Our target was an RNA polymerase sigma-70 region 2 domain-containing protein from Cytophagales: MKNEELFLKKLIQNDKAAVKEIFQANVPLLLKYGHRFTNDVSLVDECLVAVFIDLWKNRATLAQNKSIKIYLLETLRHKIEEKLSQLQLKRA

The starting binder was an antibody Fv, numbered here sequentially along each chain: VH: EVQLVESGGGLVQPGGSLRLSCAASGYTISSYYIHWVRQAPGKGLEWVGYNNPSVGFINYNEKFKGRFTISSDKSKNTAYLQMNSLRAEDTAVYYCSREGFLSDDEYWGQGTLVTVSS VL: DIQMTQSPSSLSASVGDRVTITCRASQAIDFQLAWYQQKPGKAPKLLIYSASNLRTGVPSRFSGSGSGTDFTLTISSLQPEDFATYYCQELFSGRGTFGQGTKVEIK

The two are predicted to dock like this:
Amino acid sequence: MKNEELFLKKLIQNDKAAVKEIFQANVPLLLKYGHRFTNDVSLVDECLVAVFIDLWKNRATLAQNKSIKIYLLETLRHKIEEKLSQLQLKRA
Amino acid sequence: EVQLVESGGGLVQPGGSLRLSCAASGYTISSYYIHWVRQAPGKGLEWVGYNNPSVGFINYNEKFKGRFTISSDKSKNTAYLQMNSLRAEDTAVYYCSREGFLSDDEYWGQGTLVTVSS
Amino acid sequence: DIQMTQSPSSLSASVGDRVTITCRASQAIDFQLAWYQQKPGKAPKLLIYSASNLRTGVPSRFSGSGSGTDFTLTISSLQPEDFATYYCQELFSGRGTFGQGTKVEIK
Repeated sequence: MKNEELFLKKLIQNDKAAVKEIFQANVPLLLKYGHRFTNDVSLVDECLVAVFIDLWKNRATLAQNKSIKIYLLETLRHKIEEKLSQLQLKRA
Repeated sequence: EVQLVESGGGLVQPGGSLRLSCAASGYTISSYYIHWVRQAPGKGLEWVGYNNPSVGFINYNEKFKGRFTISSDKSKNTAYLQMNSLRAEDTAVYYCSREGFLSDDEYWGQGTLVTVSS
Repeated sequence: DIQMTQSPSSLSASVGDRVTITCRASQAIDFQLAWYQQKPGKAPKLLIYSASNLRTGVPSRFSGSGSGTDFTLTISSLQPEDFATYYCQELFSGRGTFGQGTKVEIK
């Protein structure tokens, strides 16, 4: 609770170090979560990196009552599923 | 007001097929996950699968893969569950629900009954 | 993949009793658990999301707790309208696996 408010405040103030702190705090959970959708390690790693790039790019809109952890989980799921959908089309 | 209304249930013989519809109103289905969940008489809830219409991804309970197909039609604001090769154990009330993704923004339809019997 | 085990399968209690229902995940699911109430002939109704957050409009006698693998739904003072079956659902695996349910009967 308090840590999320602090991290969100730092993000809005353009503190790039906050992204690193958020990354370090959430990577184990995000990796475990991502691997529920696929066993492809490189795909999960690529999507994980993309999630934090998106966090930084979209930081100004994030403040509207969305938990950083929930945002990260939801965004990771979408990115993995986007990649999986593209692979499904190519295999067909 | 968000509403989900299932339809298409009924009586069907074993080996038959049915297509269930989940008509959404009050929001646009392209932005939200839609789950299908069933409940056999006197039994618990069983997850069938979901569609992520924003990216075109579909995830199935392996138990139903190959027999059931999940889809959506954005122009009709409707999700579908196509059920083929039906068996007596597929007899259940079938629900659709809009996932809230760890929030209280979740909605369920009232269900449609599918009966598979000779 | 992830299995959800509810305890007990059923219980009988009196109005005013404190009721506790537990749900155990076969793997850690952090806080990604929901609790539902279902009355006969009705769709499930969300009570608790994210393990402990009360849905708007749900009475405050309902509460959820736990994280990781062990989760609890508590009704602090059972009311006649709380006769129902309760389900937990994990939201971690992308599959949305339900527990087998707990039927609460009023004595």

The site lay on the target's helices. The heavy chain covered a largely polar stretch around target Glu74, Arg77, His78 and Glu81. The light chain faced target Lys32, Tyr33, Arg36 and Lys69, and the chains met near the target's hydrophobic Ile70 and Leu73.

All structures and outcomes were computed, not measured. Each mutant was built on the best design so far, and its mutations were kept only if it improved on that design.

We began with heavy-chain tyrosine 50 to aspartate and serine 54 to asparagine, a pair predicted to be severely damaging. Tyr50 had rested against target Arg77 and hydrogen-bonded to Glu81, while Ser54 had only grazed target His78. No reliable bound structure emerged, though a short, negative aspartate seemed a poor partner for Glu81.

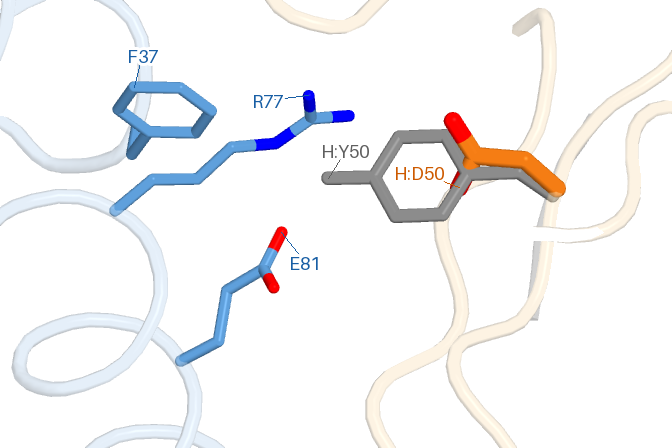
Heavy-chain tyrosine 50 to aspartate, overlaid on the earlier pose, with the old side chain gray, the new one orange, and target Phe37, Arg77 and Glu81 blue. Here and below, any dashes link polar atoms that lie close in one sampled model; the text follows the consensus of the predictions, so the two can differ.

Light-chain phenylalanine 31 to leucine, with phenylalanine 92 to isoleucine, was predicted to be tolerated. Position 31 let go of target Lys69 and Ile70, and position 92 kept target Tyr33 but lost Lys32 and Arg36. Heavy-chain Phe57 also shed some packing. Apparently neither light-chain ring was essential.

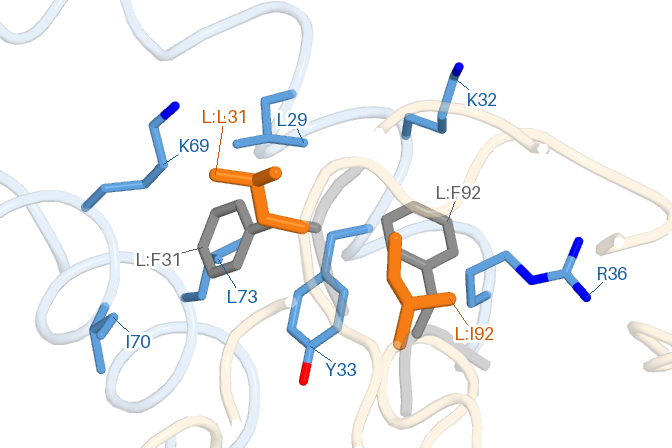
Light-chain phenylalanine 31 to leucine and phenylalanine 92 to isoleucine, with target Tyr33, Arg36, Lys69 and Ile70.

Changing light-chain phenylalanine 92 to leucine and serine 93 to threonine was predicted to be harmless, without being helpful. Leu92 retained target Tyr33 and Arg36 but not Lys32, and Thr93 leaned on Arg36, which serine had only brushed. Light-chain Phe31 lost target Ile70. Gains and losses may have balanced.

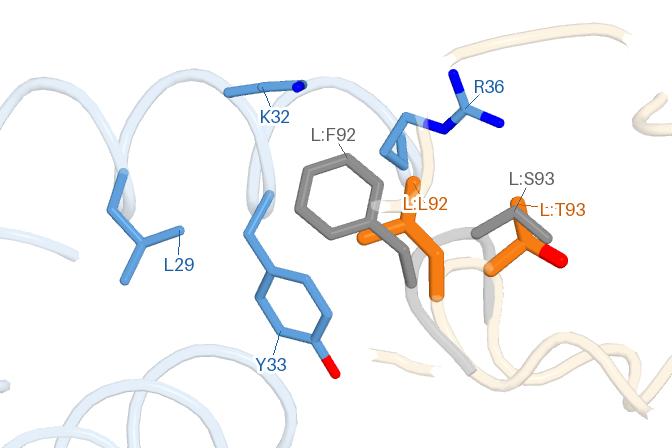
Light-chain phenylalanine 92 to leucine and serine 93 to threonine, with target Lys32, Tyr33 and Arg36.

Next came heavy-chain serine 54 to tryptophan and valine 55 to asparagine, predicted to destabilize the complex greatly. Val55 had packed against target Glu81 and Glu82, its backbone hydrogen-bonding to Ser85. The mutant could not be placed confidently; lost packing or crowding near target His78 may have been responsible.

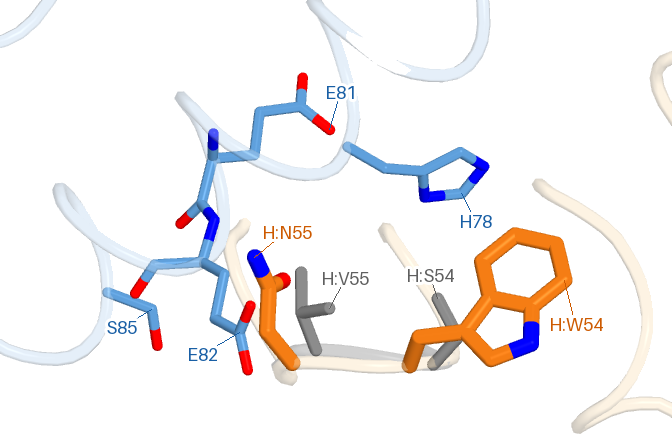
Heavy-chain serine 54 to tryptophan and valine 55 to asparagine, overlaid near target His78, Glu81, Glu82 and Ser85.

On its own, light-chain serine 93 to phenylalanine was predicted to leave stability about unchanged. The ring settled against target Arg36, where serine had made only glancing contact. Extra packing at this edge apparently bought little.

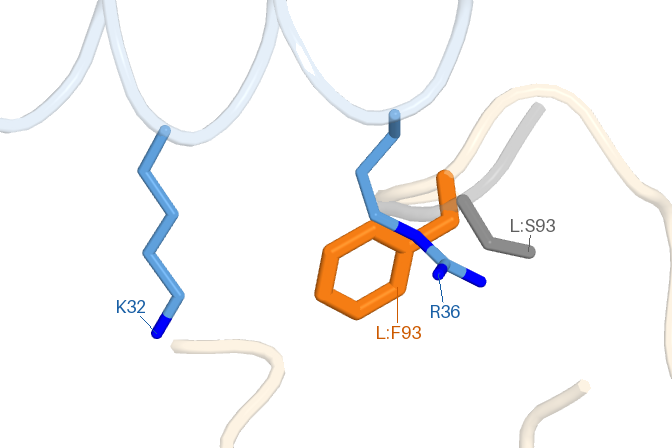
Light-chain serine 93 to phenylalanine, with target Lys32 and Arg36.

Heavy-chain phenylalanine 101 to arginine, paired with light-chain serine 93 to tryptophan, was predicted to be harmful. Phe101, in CDR-H3, had lain against target Ile70, Leu73 and Glu74, a patch the arginine scarcely reached. Trp93 picked up target Lys32 and Arg36, but heavy-chain Tyr33 and Phe57 lost contacts. A charged side chain probably suited that partly hydrophobic patch poorly.

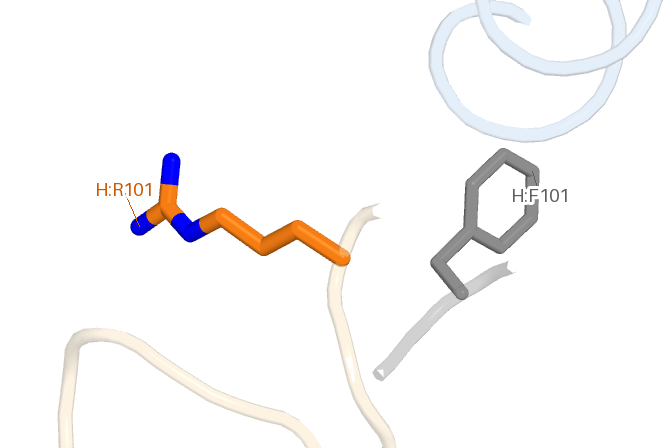
Heavy-chain phenylalanine 101 to arginine, with the old binder overlaid on the new pose.

The mutant with heavy-chain tyrosine 33 to aspartate and phenylalanine 57 to leucine was predicted to be much less stable in complex. Heavy-chain Tyr33 had hydrogen-bonded to target Arg77 and Glu81, and Phe57 had covered target Glu81, Leu84, Ser85 and Gln88. With both rings gone, no dependable pose remained.

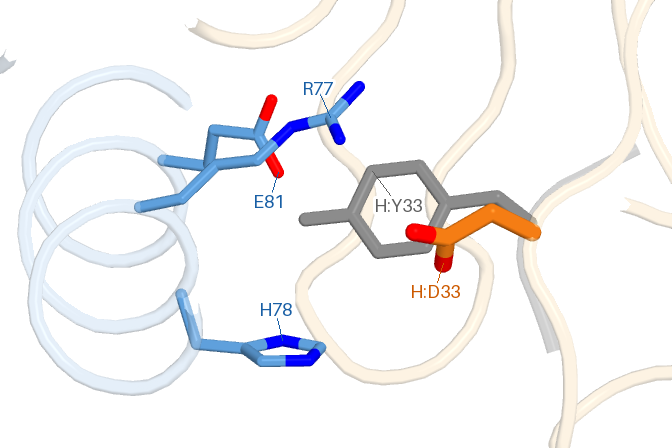
Heavy-chain tyrosine 33 to aspartate, overlaid near target Arg77, His78 and Glu81.

At the same heavy-chain positions, tyrosine 33 to phenylalanine and phenylalanine 57 to alanine were predicted to be very harmful. One removed the hydroxyl available to target Arg77 and Glu81, the other the ring lying along the helix. The pose was uncertain, and neither mutation could be blamed alone.

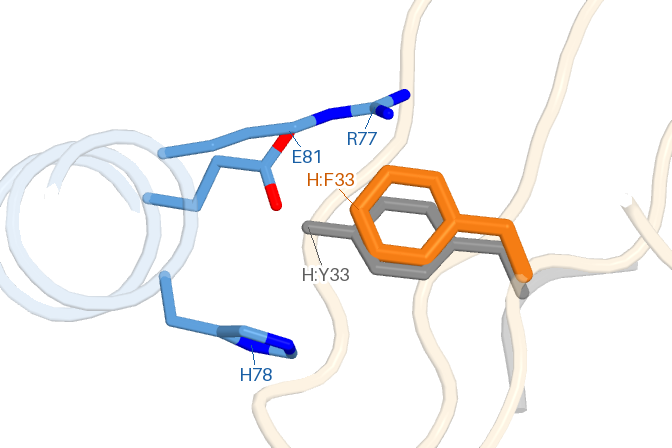
Heavy-chain tyrosine 33 to phenylalanine, overlaid near target Arg77, His78 and Glu81.

Heavy-chain phenylalanine 57 to tyrosine was predicted to stabilize the complex, and this mutant became the best design so far. Tyr57 touched the same target residues, Glu81, Leu84, Ser85 and Gln88, so the contacts did not explain the gain. Perhaps the hydroxyl suited these mostly polar surroundings while the ring preserved the packing.

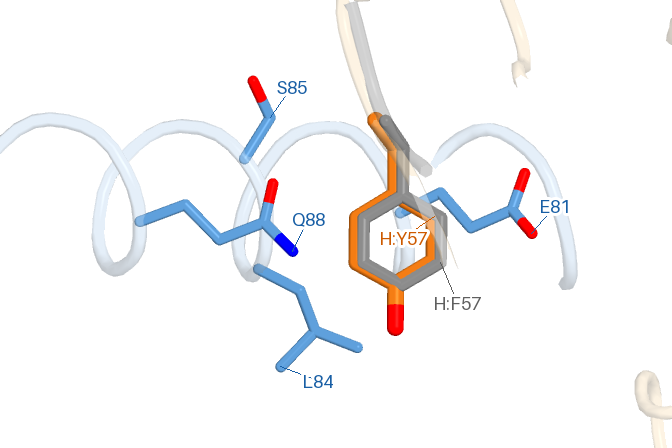
Heavy-chain phenylalanine 57 to tyrosine, with target Glu81, Leu84, Ser85 and Gln88.

Adding heavy-chain valine 55 to tyrosine and glutamate 99 to tryptophan was predicted to be highly damaging. Glu99 had formed a salt bridge with target Arg77, which tryptophan could not replace, and Val55 had sat against target Glu81 and Glu82. No convincing pose was found, possibly because the large rings also crowded the helix.

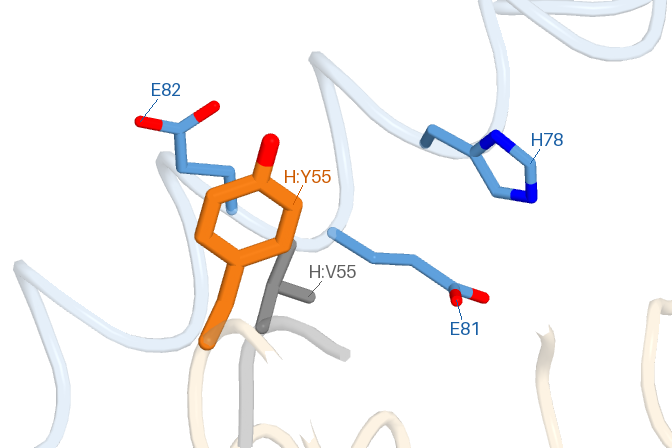
Heavy-chain valine 55 to tyrosine, with target His78, Glu81 and Glu82.

In CDR-L3, light-chain glycine 94 to serine was predicted to destabilize the complex. Serine packed against target Phe37, which glycine had hardly met, so the contacts offered no explanation. The loop may have needed a backbone shape that glycine adopts most easily.

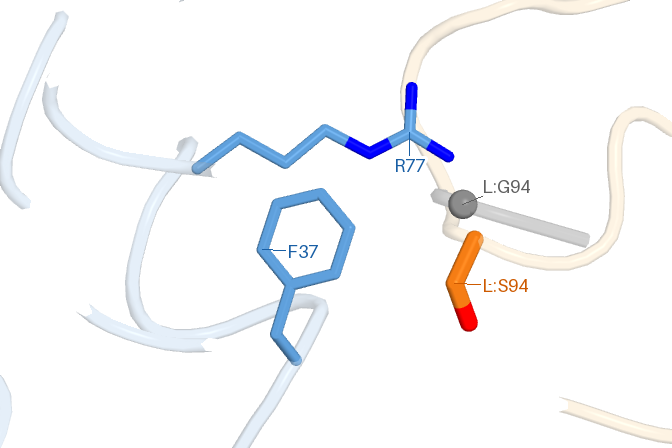
Light-chain glycine 94 to serine, with target Phe37 and Arg77.

For heavy-chain glutamate 99 to tyrosine and leucine 102 to asparagine, the prediction was severe destabilization. These mutations removed the charge paired with target Arg77 and put a polar group where leucine had met target Ile70. Either might have mattered, but there was no trustworthy structure to inspect.

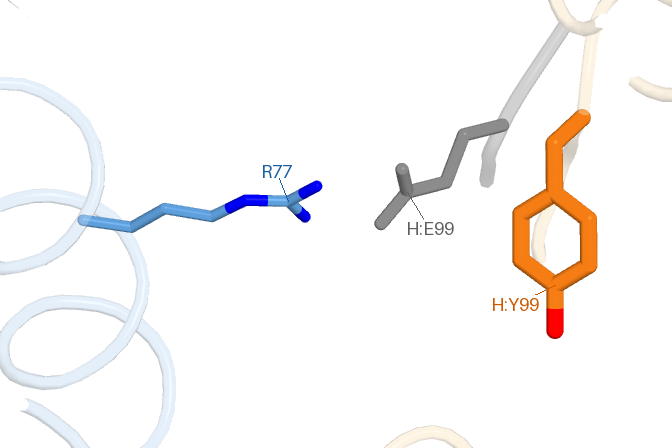
Heavy-chain glutamate 99 to tyrosine, overlaid near target Arg77.

Heavy-chain valine 55 to threonine and light-chain glutamine 32 to methionine were together predicted to be advantageous, and both were carried forward. Thr55 kept target Glu82 and the backbone hydrogen bond to Ser85, though it lost Glu81. Met32 packed against target Tyr33 and Leu73, which glutamine by then only skimmed, and heavy-chain Phe101 also gained target Tyr33. A fuller hydrophobic cluster was a plausible reason, although neither mutation was tested alone.

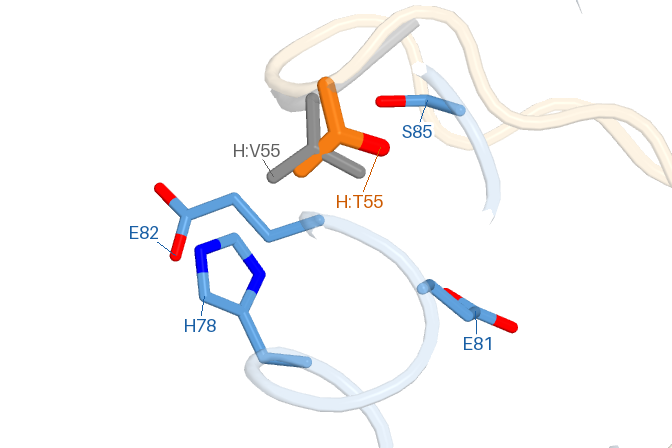
Heavy-chain valine 55 to threonine, with target His78, Glu81, Glu82 and Ser85.

By itself, heavy-chain phenylalanine 101 to isoleucine was predicted to destabilize the complex sharply. The ring had spanned target Tyr33, Ile70, Leu73 and Glu74, whereas isoleucine held only Glu74. Being hydrophobic was evidently insufficient; the position seemed to need the ring's reach and flat face.

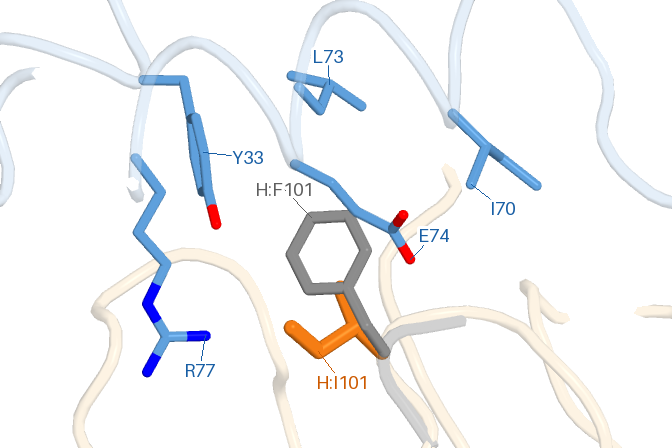
Heavy-chain phenylalanine 101 to isoleucine, with target Tyr33, Ile70, Leu73 and Glu74.

Combining heavy-chain phenylalanine 101 to proline with light-chain phenylalanine 31 to tryptophan was predicted to be extremely harmful. Both original rings had rested on target Ile70 and Leu73, and the mutant had no credible pose. Proline may have distorted the loop as well as vacating that patch; tryptophan's part remained unknown.

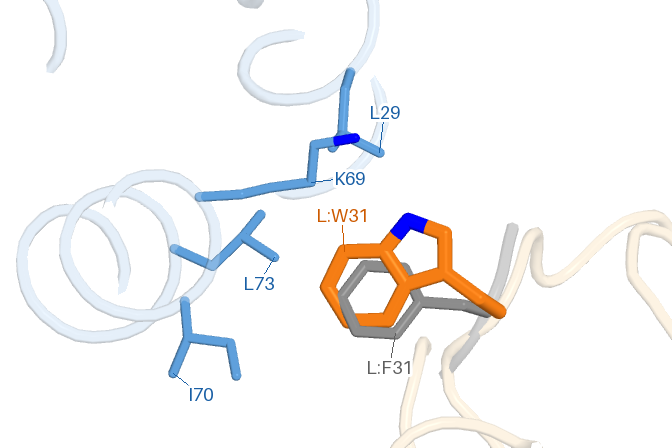
Light-chain phenylalanine 31 to tryptophan, with target Leu29, Lys69, Ile70 and Leu73.

Then came heavy-chain glutamate 99 to aspartate and light-chain methionine 32 to leucine, predicted to be strongly damaging. Asp99 still formed the salt bridge with target Arg77, while Leu32 kept target Leu73 but lost Tyr33. Both side chains were shorter, so reach may have mattered, though the contacts changed little for so large an effect.

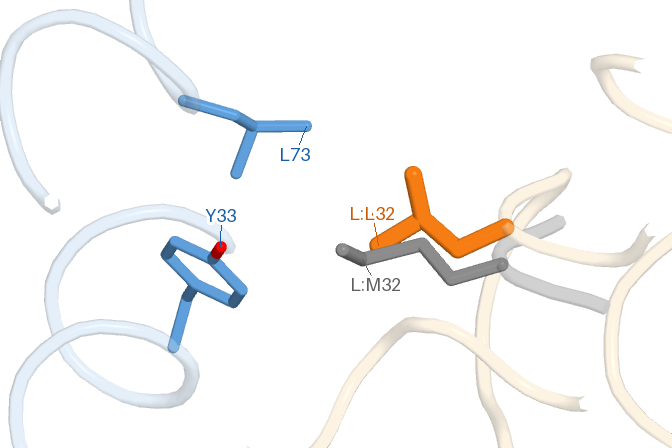
Light-chain methionine 32 to leucine, with target Tyr33 and Leu73.

Heavy-chain glutamate 99 to arginine, with light-chain glycine 94 to lysine, was predicted to be damaging. The salt bridge to target Arg77 vanished, and heavy-chain Phe101 slipped off target Tyr33 and Ile70. New packing, by Lys94 on target Phe37 and heavy-chain Leu102 on target Leu73, apparently did not compensate. The contacts left unclear why this charge reversal cost less than the aspartate mutant.

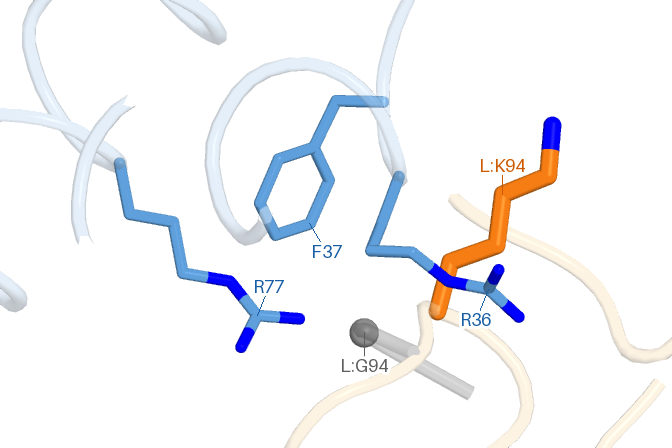
Light-chain glycine 94 to lysine, with target Arg36, Phe37 and Arg77.

Changing heavy-chain tyrosine 33 to arginine and serine 54 to aspartate was predicted to be helpful, and both mutations were kept. Where tyrosine had hydrogen-bonded to target Glu81, Arg33 formed salt bridges with Glu74 and Glu81, which probably offset the like charge of target Arg77 nearby. Asp54 turned a faint contact with target His78 into a hydrogen bond, and heavy-chain Asn52 and Thr55 gained packing. The credit belonged to the pair.

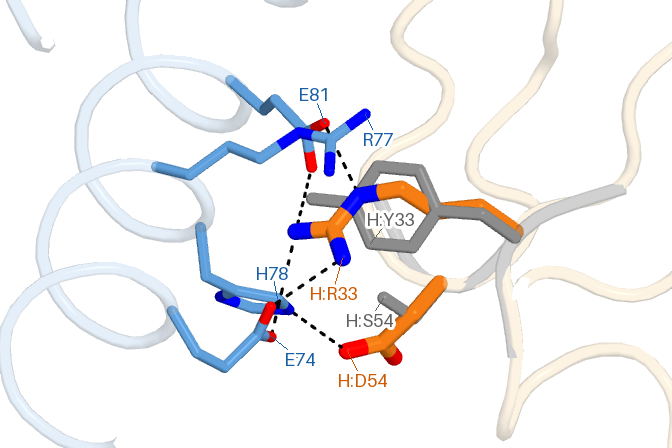
Heavy-chain tyrosine 33 to arginine and serine 54 to aspartate, with target Glu74, Arg77, His78 and Glu81.

That mutant was the best overall, with a confidently modelled interface and a complex predicted to be far more stable than at the start. It carried heavy-chain Arg33, Asp54, Thr55 and Tyr57, and light-chain Met32: VH: EVQLVESGGGLVQPGGSLRLSCAASGYTISSYRIHWVRQAPGKGLEWVGYNNPDTGYINYNEKFKGRFTISSDKSKNTAYLQMNSLRAEDTAVYYCSREGFLSDDEYWGQGTLVTVSS VL: DIQMTQSPSSLSASVGDRVTITCRASQAIDFMLAWYQQKPGKAPKLLIYSASNLRTGVPSRFSGSGSGTDFTLTISSLQPEDFATYYCQELFSGRGTFGQGTKVEIK

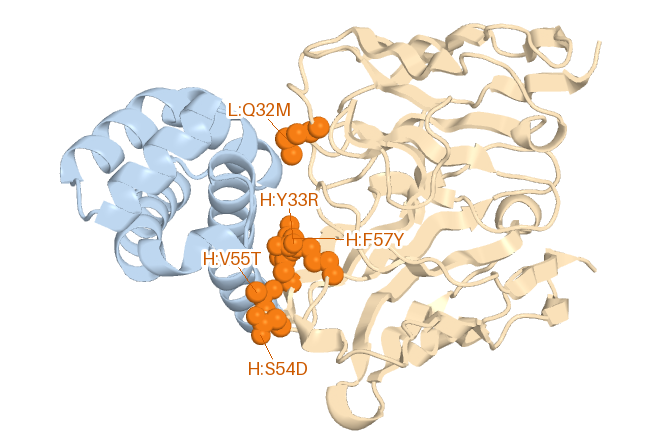
The whole final complex, with the target pale blue, the binder pale orange, and side chains that differ from the start as orange spheres.

So what did this target want? Along its polar helix, the predictions favored matching charges and hydrogen bonds from the heavy chain: Arg33 for target Glu74 and Glu81, Glu99 for target Arg77, Tyr50 and Asn52 for target Glu81, and Asp54 for target His78. Beside these, they favored a compact, branched residue at 55 and tyrosine at 57. Over target Tyr33, Ile70 and Leu73, they favored the ring of heavy-chain Phe101, flanked by heavy-chain Leu102 and the long, nonpolar light-chain Met32.

Light-chain positions 92 and 93 had room for variation. The predictions went against replacing heavy-chain Phe101 or light-chain Gly94. They also disfavored heavy-chain aspartate at 33 or 50, large rings at 54 or 55, loss of the ring at 57 and every tested replacement of Glu99, though those warnings came only from paired mutations.